Mutating a helical minibinder against a nucleotidyltransferase domain

The target is a nucleotidyltransferase domain-containing protein, and the sequence used may cover only one of its domains.

Target sequence: MMKEGTVDPEVLEEIIRRIVACSNPEKIVLFGSGARGEMGPASDIDLLVIKSGEFDAGSLTEEIYMNLIGIGKAVDIIVISSLDMERFRNSPYFIVYPALQQGREVYHAGEVST

Starting binder, 71 residues: DNKIIEFLKKLFRKAMYEVKKLIDFYEKIEEKYEDAEEAKFALYIFHRLIQKVVNSSIQEIYKELKKEEKQ

Folding the sequences together gives this model.
Amino acid sequence: MMKEGTVDPEVLEEIIRRIVACSNPEKIVLFGSGARGEMGPASDIDLLVIKSGEFDAGSLTEEIYMNLIGIGKAVDIIVISSLDMERFRNSPYFIVYPALQQGREVYHAGEVST
Amino acid sequence: DNKIIEFLKKLFRKAMYEVKKLIDFYEKIEEKYEDAEEAKFALYIFHRLIQKVVNSSIQEIYKELKKEEKQ
């Protein structure tokens, strides 16, 4: 009974920890093949990082990628503001639409570990 | 291992600094055209794709450097 095609939970947890530490997001959503359990050896881990407040999305993406150096997995990061998410969430042409339809939330700010 | 990661962070930052300068330049030019919003969106997509490619390259360099270190 093996869960083939899924993201290694320990690797995913470390990726999330690094993203949270450098970007303090509101929410992180796993999408794409990782969320569907369809990952192959060459598949990227697709993550949508949703952050409130004012920030430069390009600069934040840069910071996240730098903090993921050495993680040993290919990760594709999309950063979007909460405002832009609300503005475009129902648009089929918006690149985050598949993530919102098929994604799985893997982090939410305000979740306190007990 | 910290030194390798710090070097690669500097390399990534330097590469993306040059890309951002190019993007900022074209954004200022495109403000003069009727299609400014489409141009800004296209430049945003371009920037994101370049970040992904550069990151992928950096991760591969890291893997190669760690292999050499073990030898």

The site on the target centres on a helix running from about Ala57 to Leu68, a glycine-rich loop from Ile69 to Ala74, and a strand from Val75 to Ile80. The binder meets it with two helices. All structures here are modelled, and every effect on binding is a prediction drawn from them, not a measurement.

Each step mutates the template, meaning the best design so far, and is compared with it. Mutations are always in the binder, and the residues they contact are always the target's.

1. Tyr62Gln replaces an aromatic ring on the binder's second helix that rests on Gly70 in the target loop. As a result, much of the predicted affinity is lost. The variant cannot be placed on the target with confidence, so its contacts are unknown. Glycine leaves the backbone exposed, and a flat ring plausibly covers it better than a flexible amide does. The starting design remains the template.

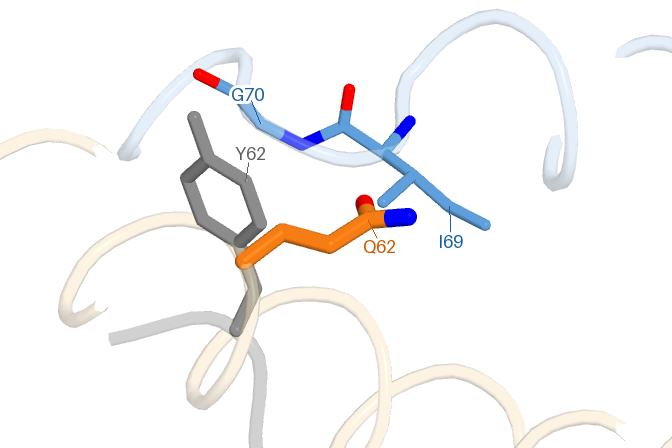
Tyr62Gln, laid onto the starting design's pose near target Ile69 and Gly70, with the old side chain gray, the new one orange and target residues blue. Throughout, dashed lines are the polar contacts of just the one model drawn; some don't hold up in repeat predictions, and the text doesn't count them.

2. Phe12Met+Asn55Phe alters both helices. Phe12, on the first, lies against target Glu62, Tyr65 and Met66, while Asn55, on the second, touches Tyr65. Predicted binding goes up. Met12 contacts Tyr65, Met66 and Ile69, and Phe55 spreads across Tyr65, Leu68 and Ile69. Binder Gln59 also moves a backbone hydrogen bond from Leu68 to Lys73. Fuller burial of this hydrophobic patch is a likely reason, though neither mutation can be credited alone. Both enter the template.

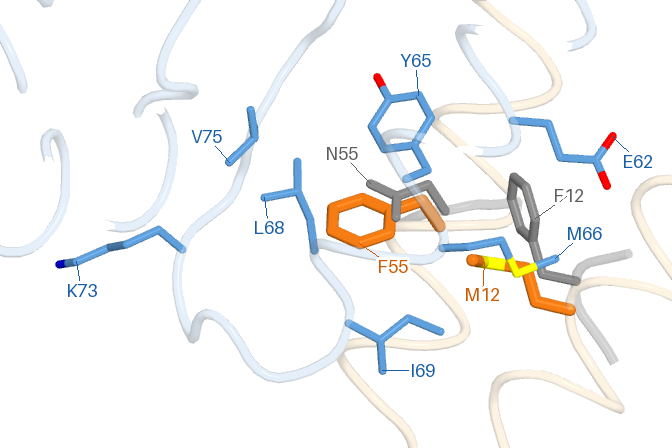
Phe12Met+Asn55Phe beside target Tyr65, Met66, Leu68 and Ile69.

3. Glu37Pro+Gln51Leu changes two polar residues on the second helix. Glu37 forms a salt bridge with target Arg87, and Gln51 hydrogen-bonds to the Gly58 backbone while touching Thr61 and Tyr65. Against the template, this variant's predicted affinity is higher. Pro37 simply leans on Arg87, and Leu51 fits against Thr61, Glu62 and Tyr65. Binder Lys20 now pairs with Asp56 and hydrogen-bonds to Ser59. Nonpolar packing on the target helix may outweigh the polar bonds given up, but the two effects are not separated. Both mutations are kept.

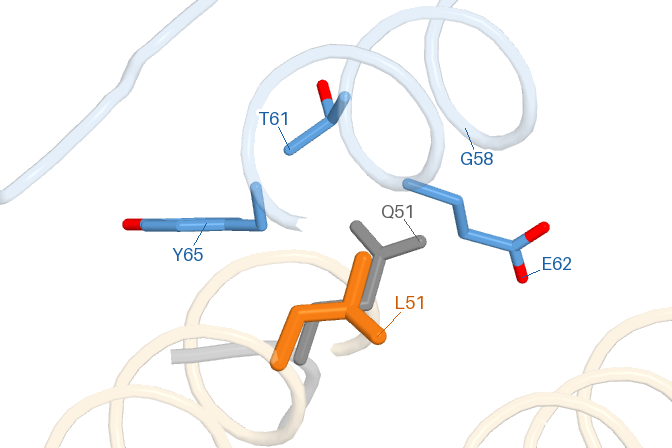
Gln51Leu among target Gly58, Thr61, Glu62 and Tyr65.

4. Glu38Tyr+Arg48Ile acts on the second helix, where Glu38 touches target Phe88. Arg48 reaches the target strand, making a salt bridge with Asp76, a hydrogen bond to the Ile77 backbone and contact with Ile78. The pair is expected to leave the binder holding the target less tightly. Tyr38 finds no lasting partner, and Ile48 touches Thr61 and Ile78 without either polar bond. Losing the charge pair is one plausible cause. Neither mutation is kept.

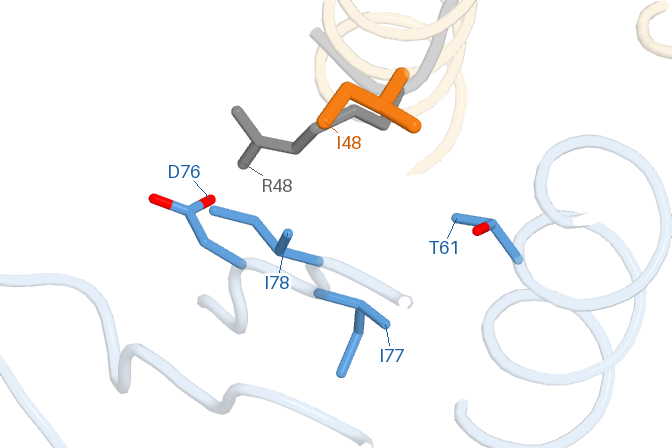
Arg48Ile near target Thr61, Asp76, Ile77 and Ile78.

5. Arg48Leu+Gln59Glu changes the same arginine along with Gln59, which hydrogen-bonds to the target backbone at Gly70 and Lys73. In this variant, modelled recognition of the target is poorer. Leu48 makes only packing contacts, with Thr61 and Ile78. Glu59 stays on the loop, touching Ile69 and bonding to the backbone of Gly70 and Gly72, so the more evident loss is at position 48. The template is unchanged.

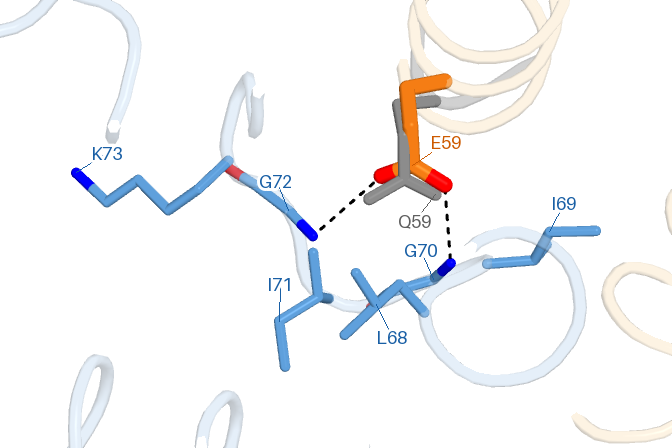
Gln59Glu along the target loop from Leu68 to Lys73.

6. Arg48Leu is now made alone, at the residue that engages target Asp76, Ile77 and Ile78. The variant shows poorer predicted binding. Leucine again settles on Thr61 and Ile78, and binder Tyr44 loses a hydrogen bond to Thr61. This mutation is therefore costly by itself, presumably because a hydrocarbon side chain can satisfy neither a carboxylate nor an exposed backbone. Arg48 stays.

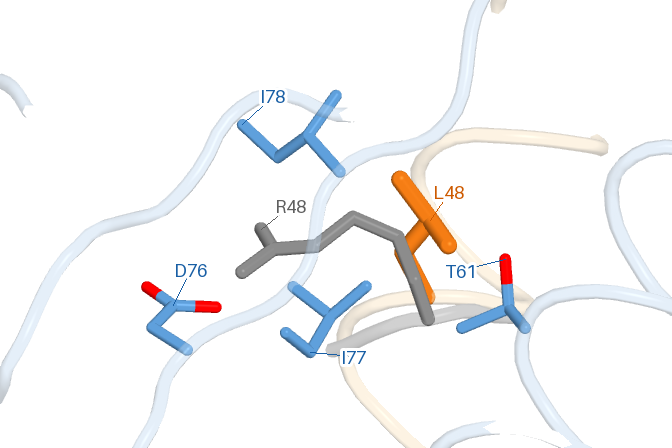
Arg48Leu facing target Thr61, Asp76, Ile77 and Ile78.

7. Lys20Arg swaps one positive residue for another on the first helix, where lysine pairs with target Asp56 and hydrogen-bonds to Ser59. As a result, predicted affinity is gained. Arg20 retains both interactions and adds a salt bridge to Glu62, although binder Glu38 slips off Phe88. The longer reach and broad guanidinium group probably let arginine span both acidic residues. Arg20 joins the template.

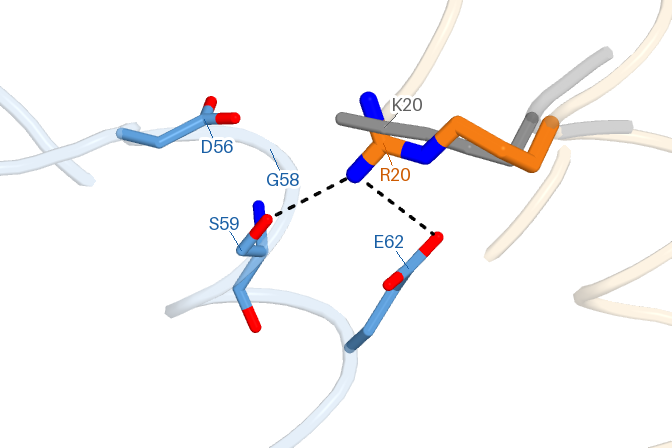
Lys20Arg with target Asp56, Ser59 and Glu62.

8. Tyr44His+Gln59His places two histidines on the second helix. Tyr44 lies against target Ala57, Gly58 and Val79 and hydrogen-bonds to Thr61 and the Val79 backbone, while Gln59 bonds to the loop backbone. Binding goes down in the prediction. His44 retains only Ala57 and the Val79 backbone bond. His59 touches Gly72, Lys73 and Ala74 but forms no hydrogen bond there. Either loss could contribute, and both mutations are dropped.

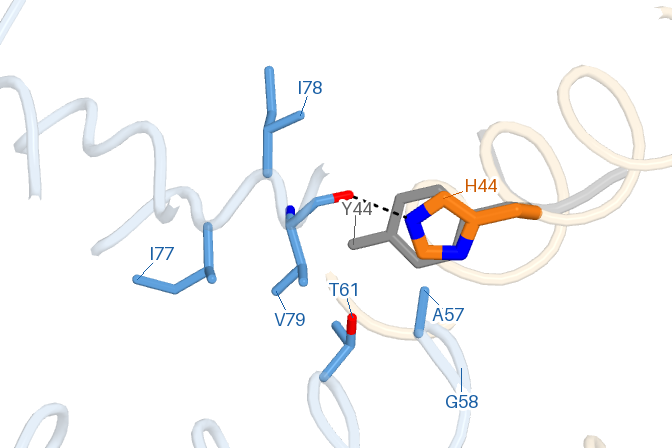
Tyr44His near target Ala57, Gly58, Thr61 and Val79.

9. Met12Gln+His47Tyr changes Met12, now seated on target Met66 and Ile69, and His47 on the second helix, which touches Gly58 and hydrogen-bonds to Glu62. Relative to the template, computed affinity is lower. Tyr47 reproduces the histidine's contacts. Gln12 bonds to the Glu62 backbone but leaves Ile69, while binder Lys9 also loses Ile69 and Met16 loses Met66. A polar amide may loosen this hydrophobic cluster. Neither mutation is carried forward.

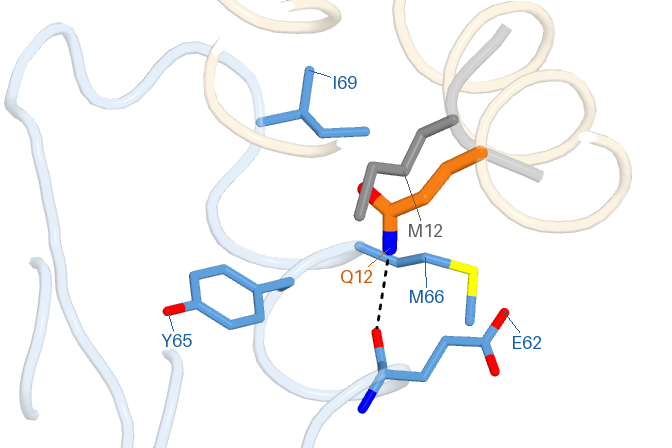
Met12Gln beside target Glu62, Tyr65, Met66 and Ile69.

10. Leu51Val+Phe55Gly shrinks two residues facing the target helix. Leu51 touches Thr61, Glu62 and Tyr65, and Phe55 covers Tyr65, Leu68, Ile69 and Val75. The model suggests that the binder now grips less tightly. Val51 keeps the same partners, but Gly55 has no stable contact, and binder Lys9 and Met12 lose Ile69. Uncovering the patch is the likeliest cause, and glycine may also destabilize the binder's helix. The template stands.

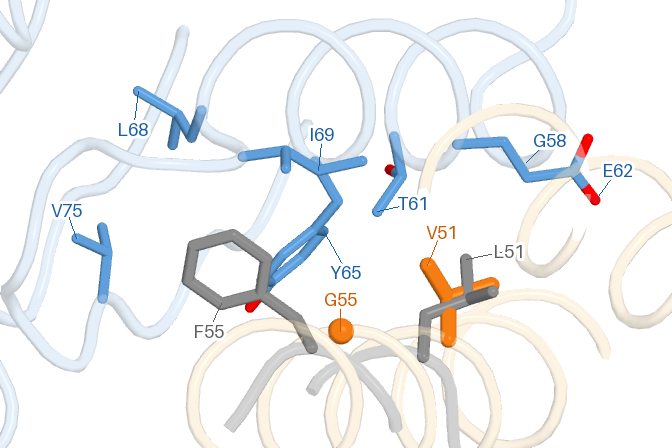
Leu51Val+Phe55Gly opposite target Thr61, Glu62, Tyr65, Leu68, Ile69 and Val75.

11. Leu8Asp+Ile58Met replaces a residue on each helix, both of which press on target Ile69. Predicted recognition of the target is much poorer. Asp8 only grazes Ile69, and Met58 holds no consistent contact. The isoleucine thus loses cover from both sides, and a charge beside it is probably unfavorable too. Both mutations are discarded.

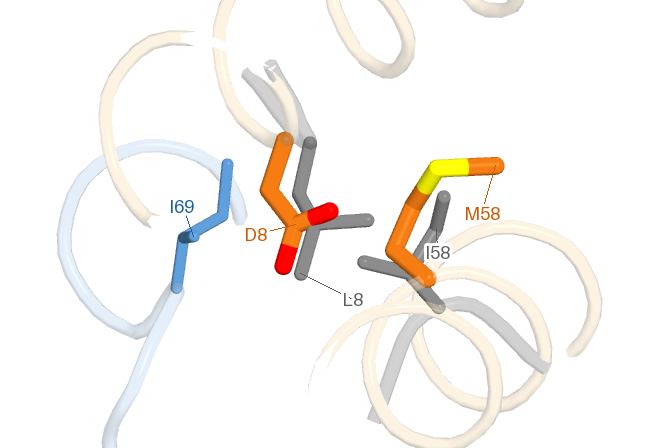
Leu8Asp+Ile58Met around target Ile69.

12. Tyr44His is made alone, at the tyrosine linking target Ala57, Gly58 and Thr61 to Val79. The variant shows weaker modelled binding. Histidine again gives up Gly58, the Thr61 hydrogen bond and the packing against Val79, and binder Arg48 loses its bond to the Ile77 backbone. The smaller ring seems too short to bridge the target's helix and strand fully. Tyr44 is retained.

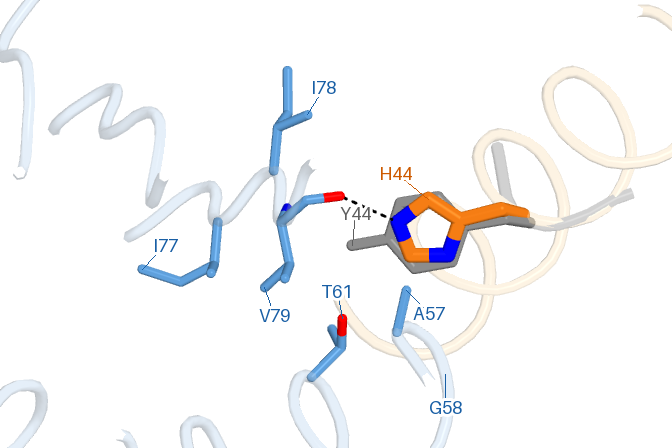
Tyr44His between target Ala57, Gly58 and Thr61 and the strand from Ile77 to Val79.

13. Met12Ile substitutes another hydrophobic residue for the methionine on target Met66 and Ile69. With this mutation, predicted affinity is lost. Ile12 reaches only Met66, binder Lys9 leaves Ile69, and binder Met16 leaves Glu62 and Met66. Hydrophobicity alone appears insufficient, with methionine's long, unbranched chain probably fitting the cluster better. Met12 stays.

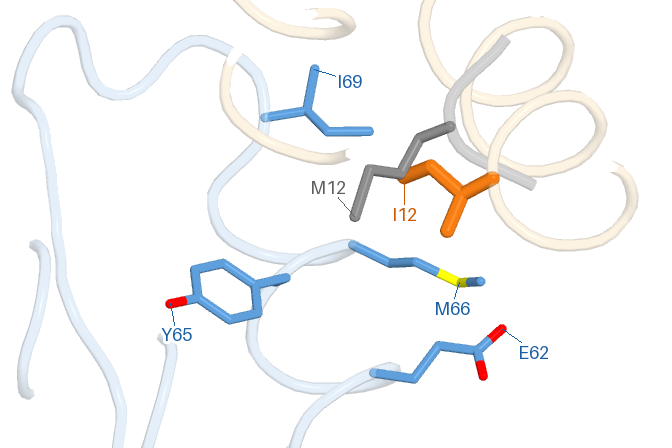
Met12Ile near target Met66 and Ile69.

14. Leu8Tyr+Met12Tyr puts aromatic rings on the first helix, where Leu8 touches target Ile69 and Met12 touches Met66 and Ile69. Computed binding falls sharply. Tyr8 hardly reaches Ile69. Tyr12 contacts Glu62, Tyr65, Met66 and Ile69 and bonds to the Glu62 backbone, but binder Met16 loses Met66, His47 loses its Glu62 hydrogen bond and Phe55 loses Val75. The bulky rings may displace their neighbors, offsetting what Tyr12 adds. Neither is kept.

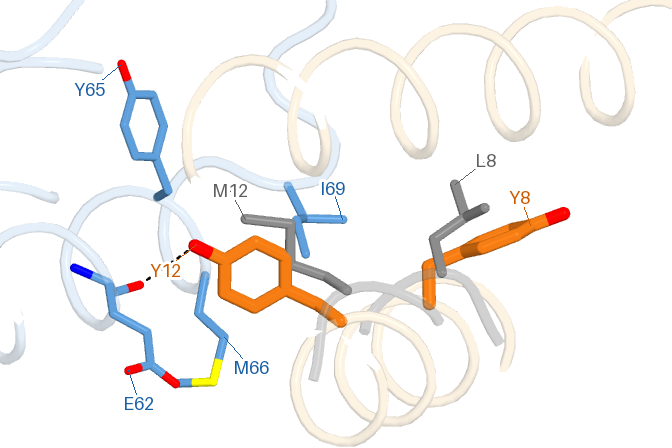
Leu8Tyr+Met12Tyr against target Glu62, Tyr65, Met66 and Ile69.

15. Arg48Lys+Tyr62Phe changes the arginine bound to target Asp76, Ile77 and Ile78, and the tyrosine on Gly70. Compared with the template, predicted affinity is similar. Lys48 preserves the Asp76 salt bridge and touches Ile77 and Ile78, while Phe62 still covers Gly70. Binder Lys52 loses its own bridge to Asp76, and Phe55 loses Val75. The charge at 48 and the ring at 62 seem to matter more than the exact residues. With no clear gain, the template stays.

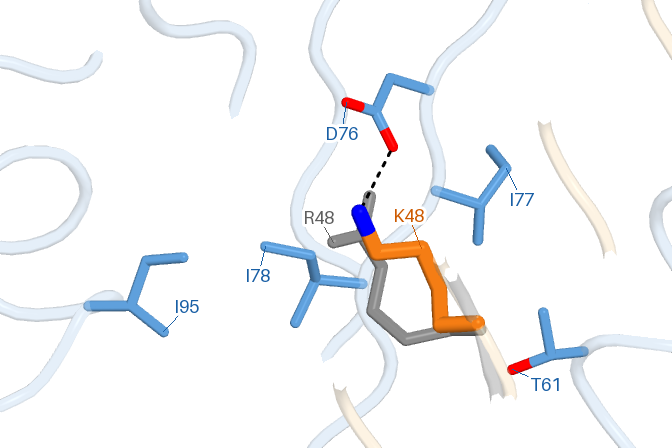
Arg48Lys with target Asp76, Ile77 and Ile78.

16. Lys9Glu+Arg20Lys alters the first helix, where Lys9 lies on target Met66 and Ile69, and Arg20 engages Asp56, Ser59 and Glu62. The pair is predicted to leave the binder less tightly bound. Glu9 keeps the lysine's partners, whereas Lys20 holds only Asp56. This agrees with step 7, though the charge reversal at position 9 may also contribute. Both mutations are set aside.

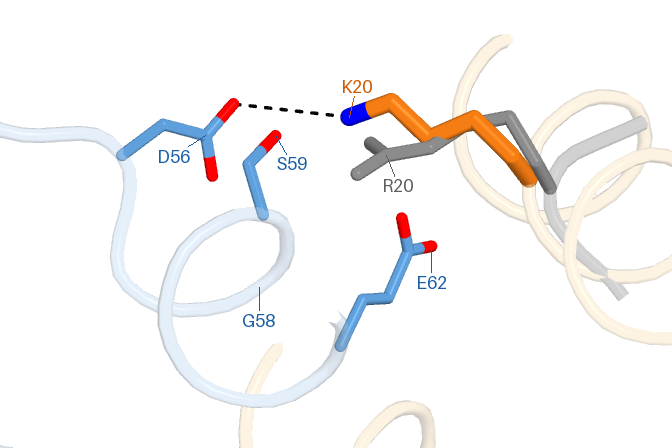
Arg20Lys near target Asp56, Ser59 and Glu62.

17. Leu8Ile+Arg48Gln changes the leucine on target Ile69 and the arginine paired with Asp76. In the model, recognition of the target is far poorer. Ile8 still touches Ile69. Gln48 abandons Asp76 and hydrogen-bonds to Thr61 and the Val79 backbone, both partners of binder Tyr44, which loses Thr61 and Gly58. The missing charge and competition with Tyr44 are plausible causes, although Leu8Ile cannot be ruled out. Neither is adopted.

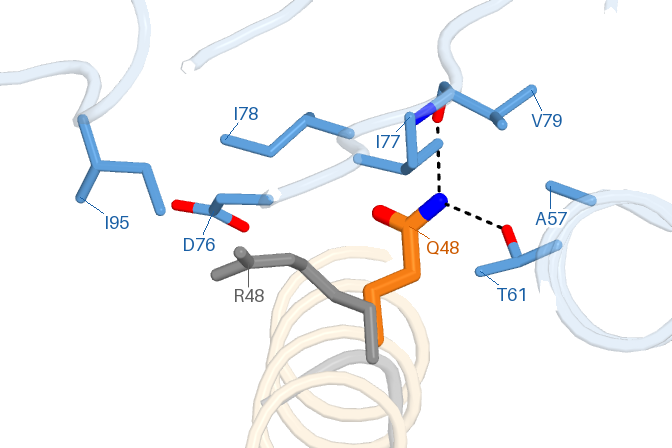
Arg48Gln among target Thr61, Asp76, Ile78 and Val79.

18. His47Tyr+Leu51Ala changes His47, which meets target Gly58 and Glu62, and Leu51, which rests on Thr61, Glu62 and Tyr65. The variant shows reduced predicted binding. Tyr47 again preserves the histidine's contacts, but Ala51 reaches only Tyr65. Binder Met12 loses Ile69, Met16 loses Met66 and Arg20 loses Ser59. Alanine probably leaves a gap against the target helix, though Tyr47 is never tested alone. The template is unchanged.

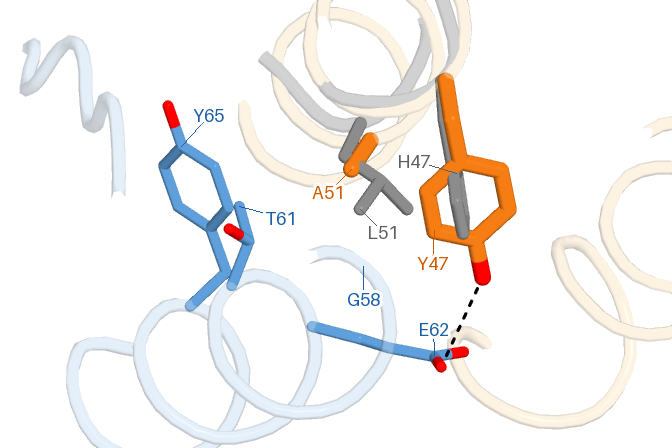
His47Tyr+Leu51Ala facing target Gly58, Thr61, Glu62 and Tyr65.

The best design overall is the template from step 7, carrying Phe12Met+Lys20Arg+Glu37Pro+Gln51Leu+Asn55Phe. Its interface is modelled with confidence, and it is predicted to bind far better than the starting design.

Final binder: DNKIIEFLKKLMRKAMYEVRKLIDFYEKIEEKYEDAPEAKFALYIFHRLILKVVFSSIQEIYKELKKEEKQ

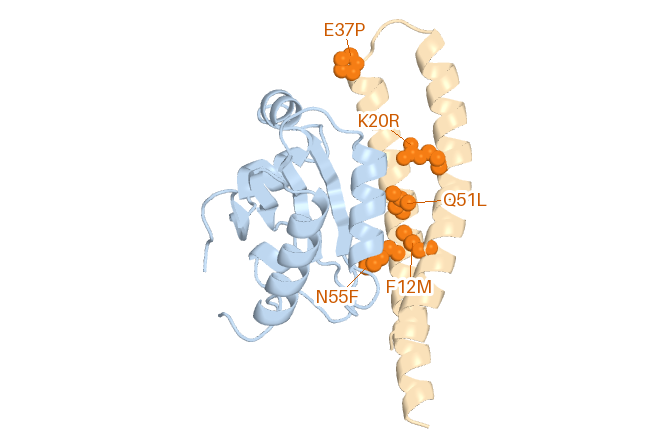
The final complex, with the target pale blue, the binder pale orange and side chains that differ from the start as orange spheres.

On the target's hydrophobic patch of Tyr65, Met66, Leu68 and Ile69, the predictions favor closely fitted nonpolar side chains: binder Leu8, Met12, Leu51, Phe55 and Ile58. Met12 outperforms isoleucine directly, while support for the others comes from paired mutations. Along the adjoining loop, they favor an aromatic ring at binder position 62 over target Gly70, with Gln59 bonding to the backbone.

Around the patch, they favor positive charge facing the target's acids: arginine at binder position 20 for Asp56 and Glu62, and arginine, or possibly lysine, at 48 for Asp76. Binder Tyr44 supplies the reach and hydrogen bonding that link target Thr61 to Val79. Binder Phe41, on target Ile80, Phe88, Phe94 and Ile95, and Lys52, paired with target Asp44 and Asp76, also belong to the interface but are untested.

The predictions argue against a neutral residue at binder position 48, histidine at 44 and glutamine at 62. Less certainly, they disfavor polar or bulky replacements at 8 and 12, and small side chains at 51 and 55.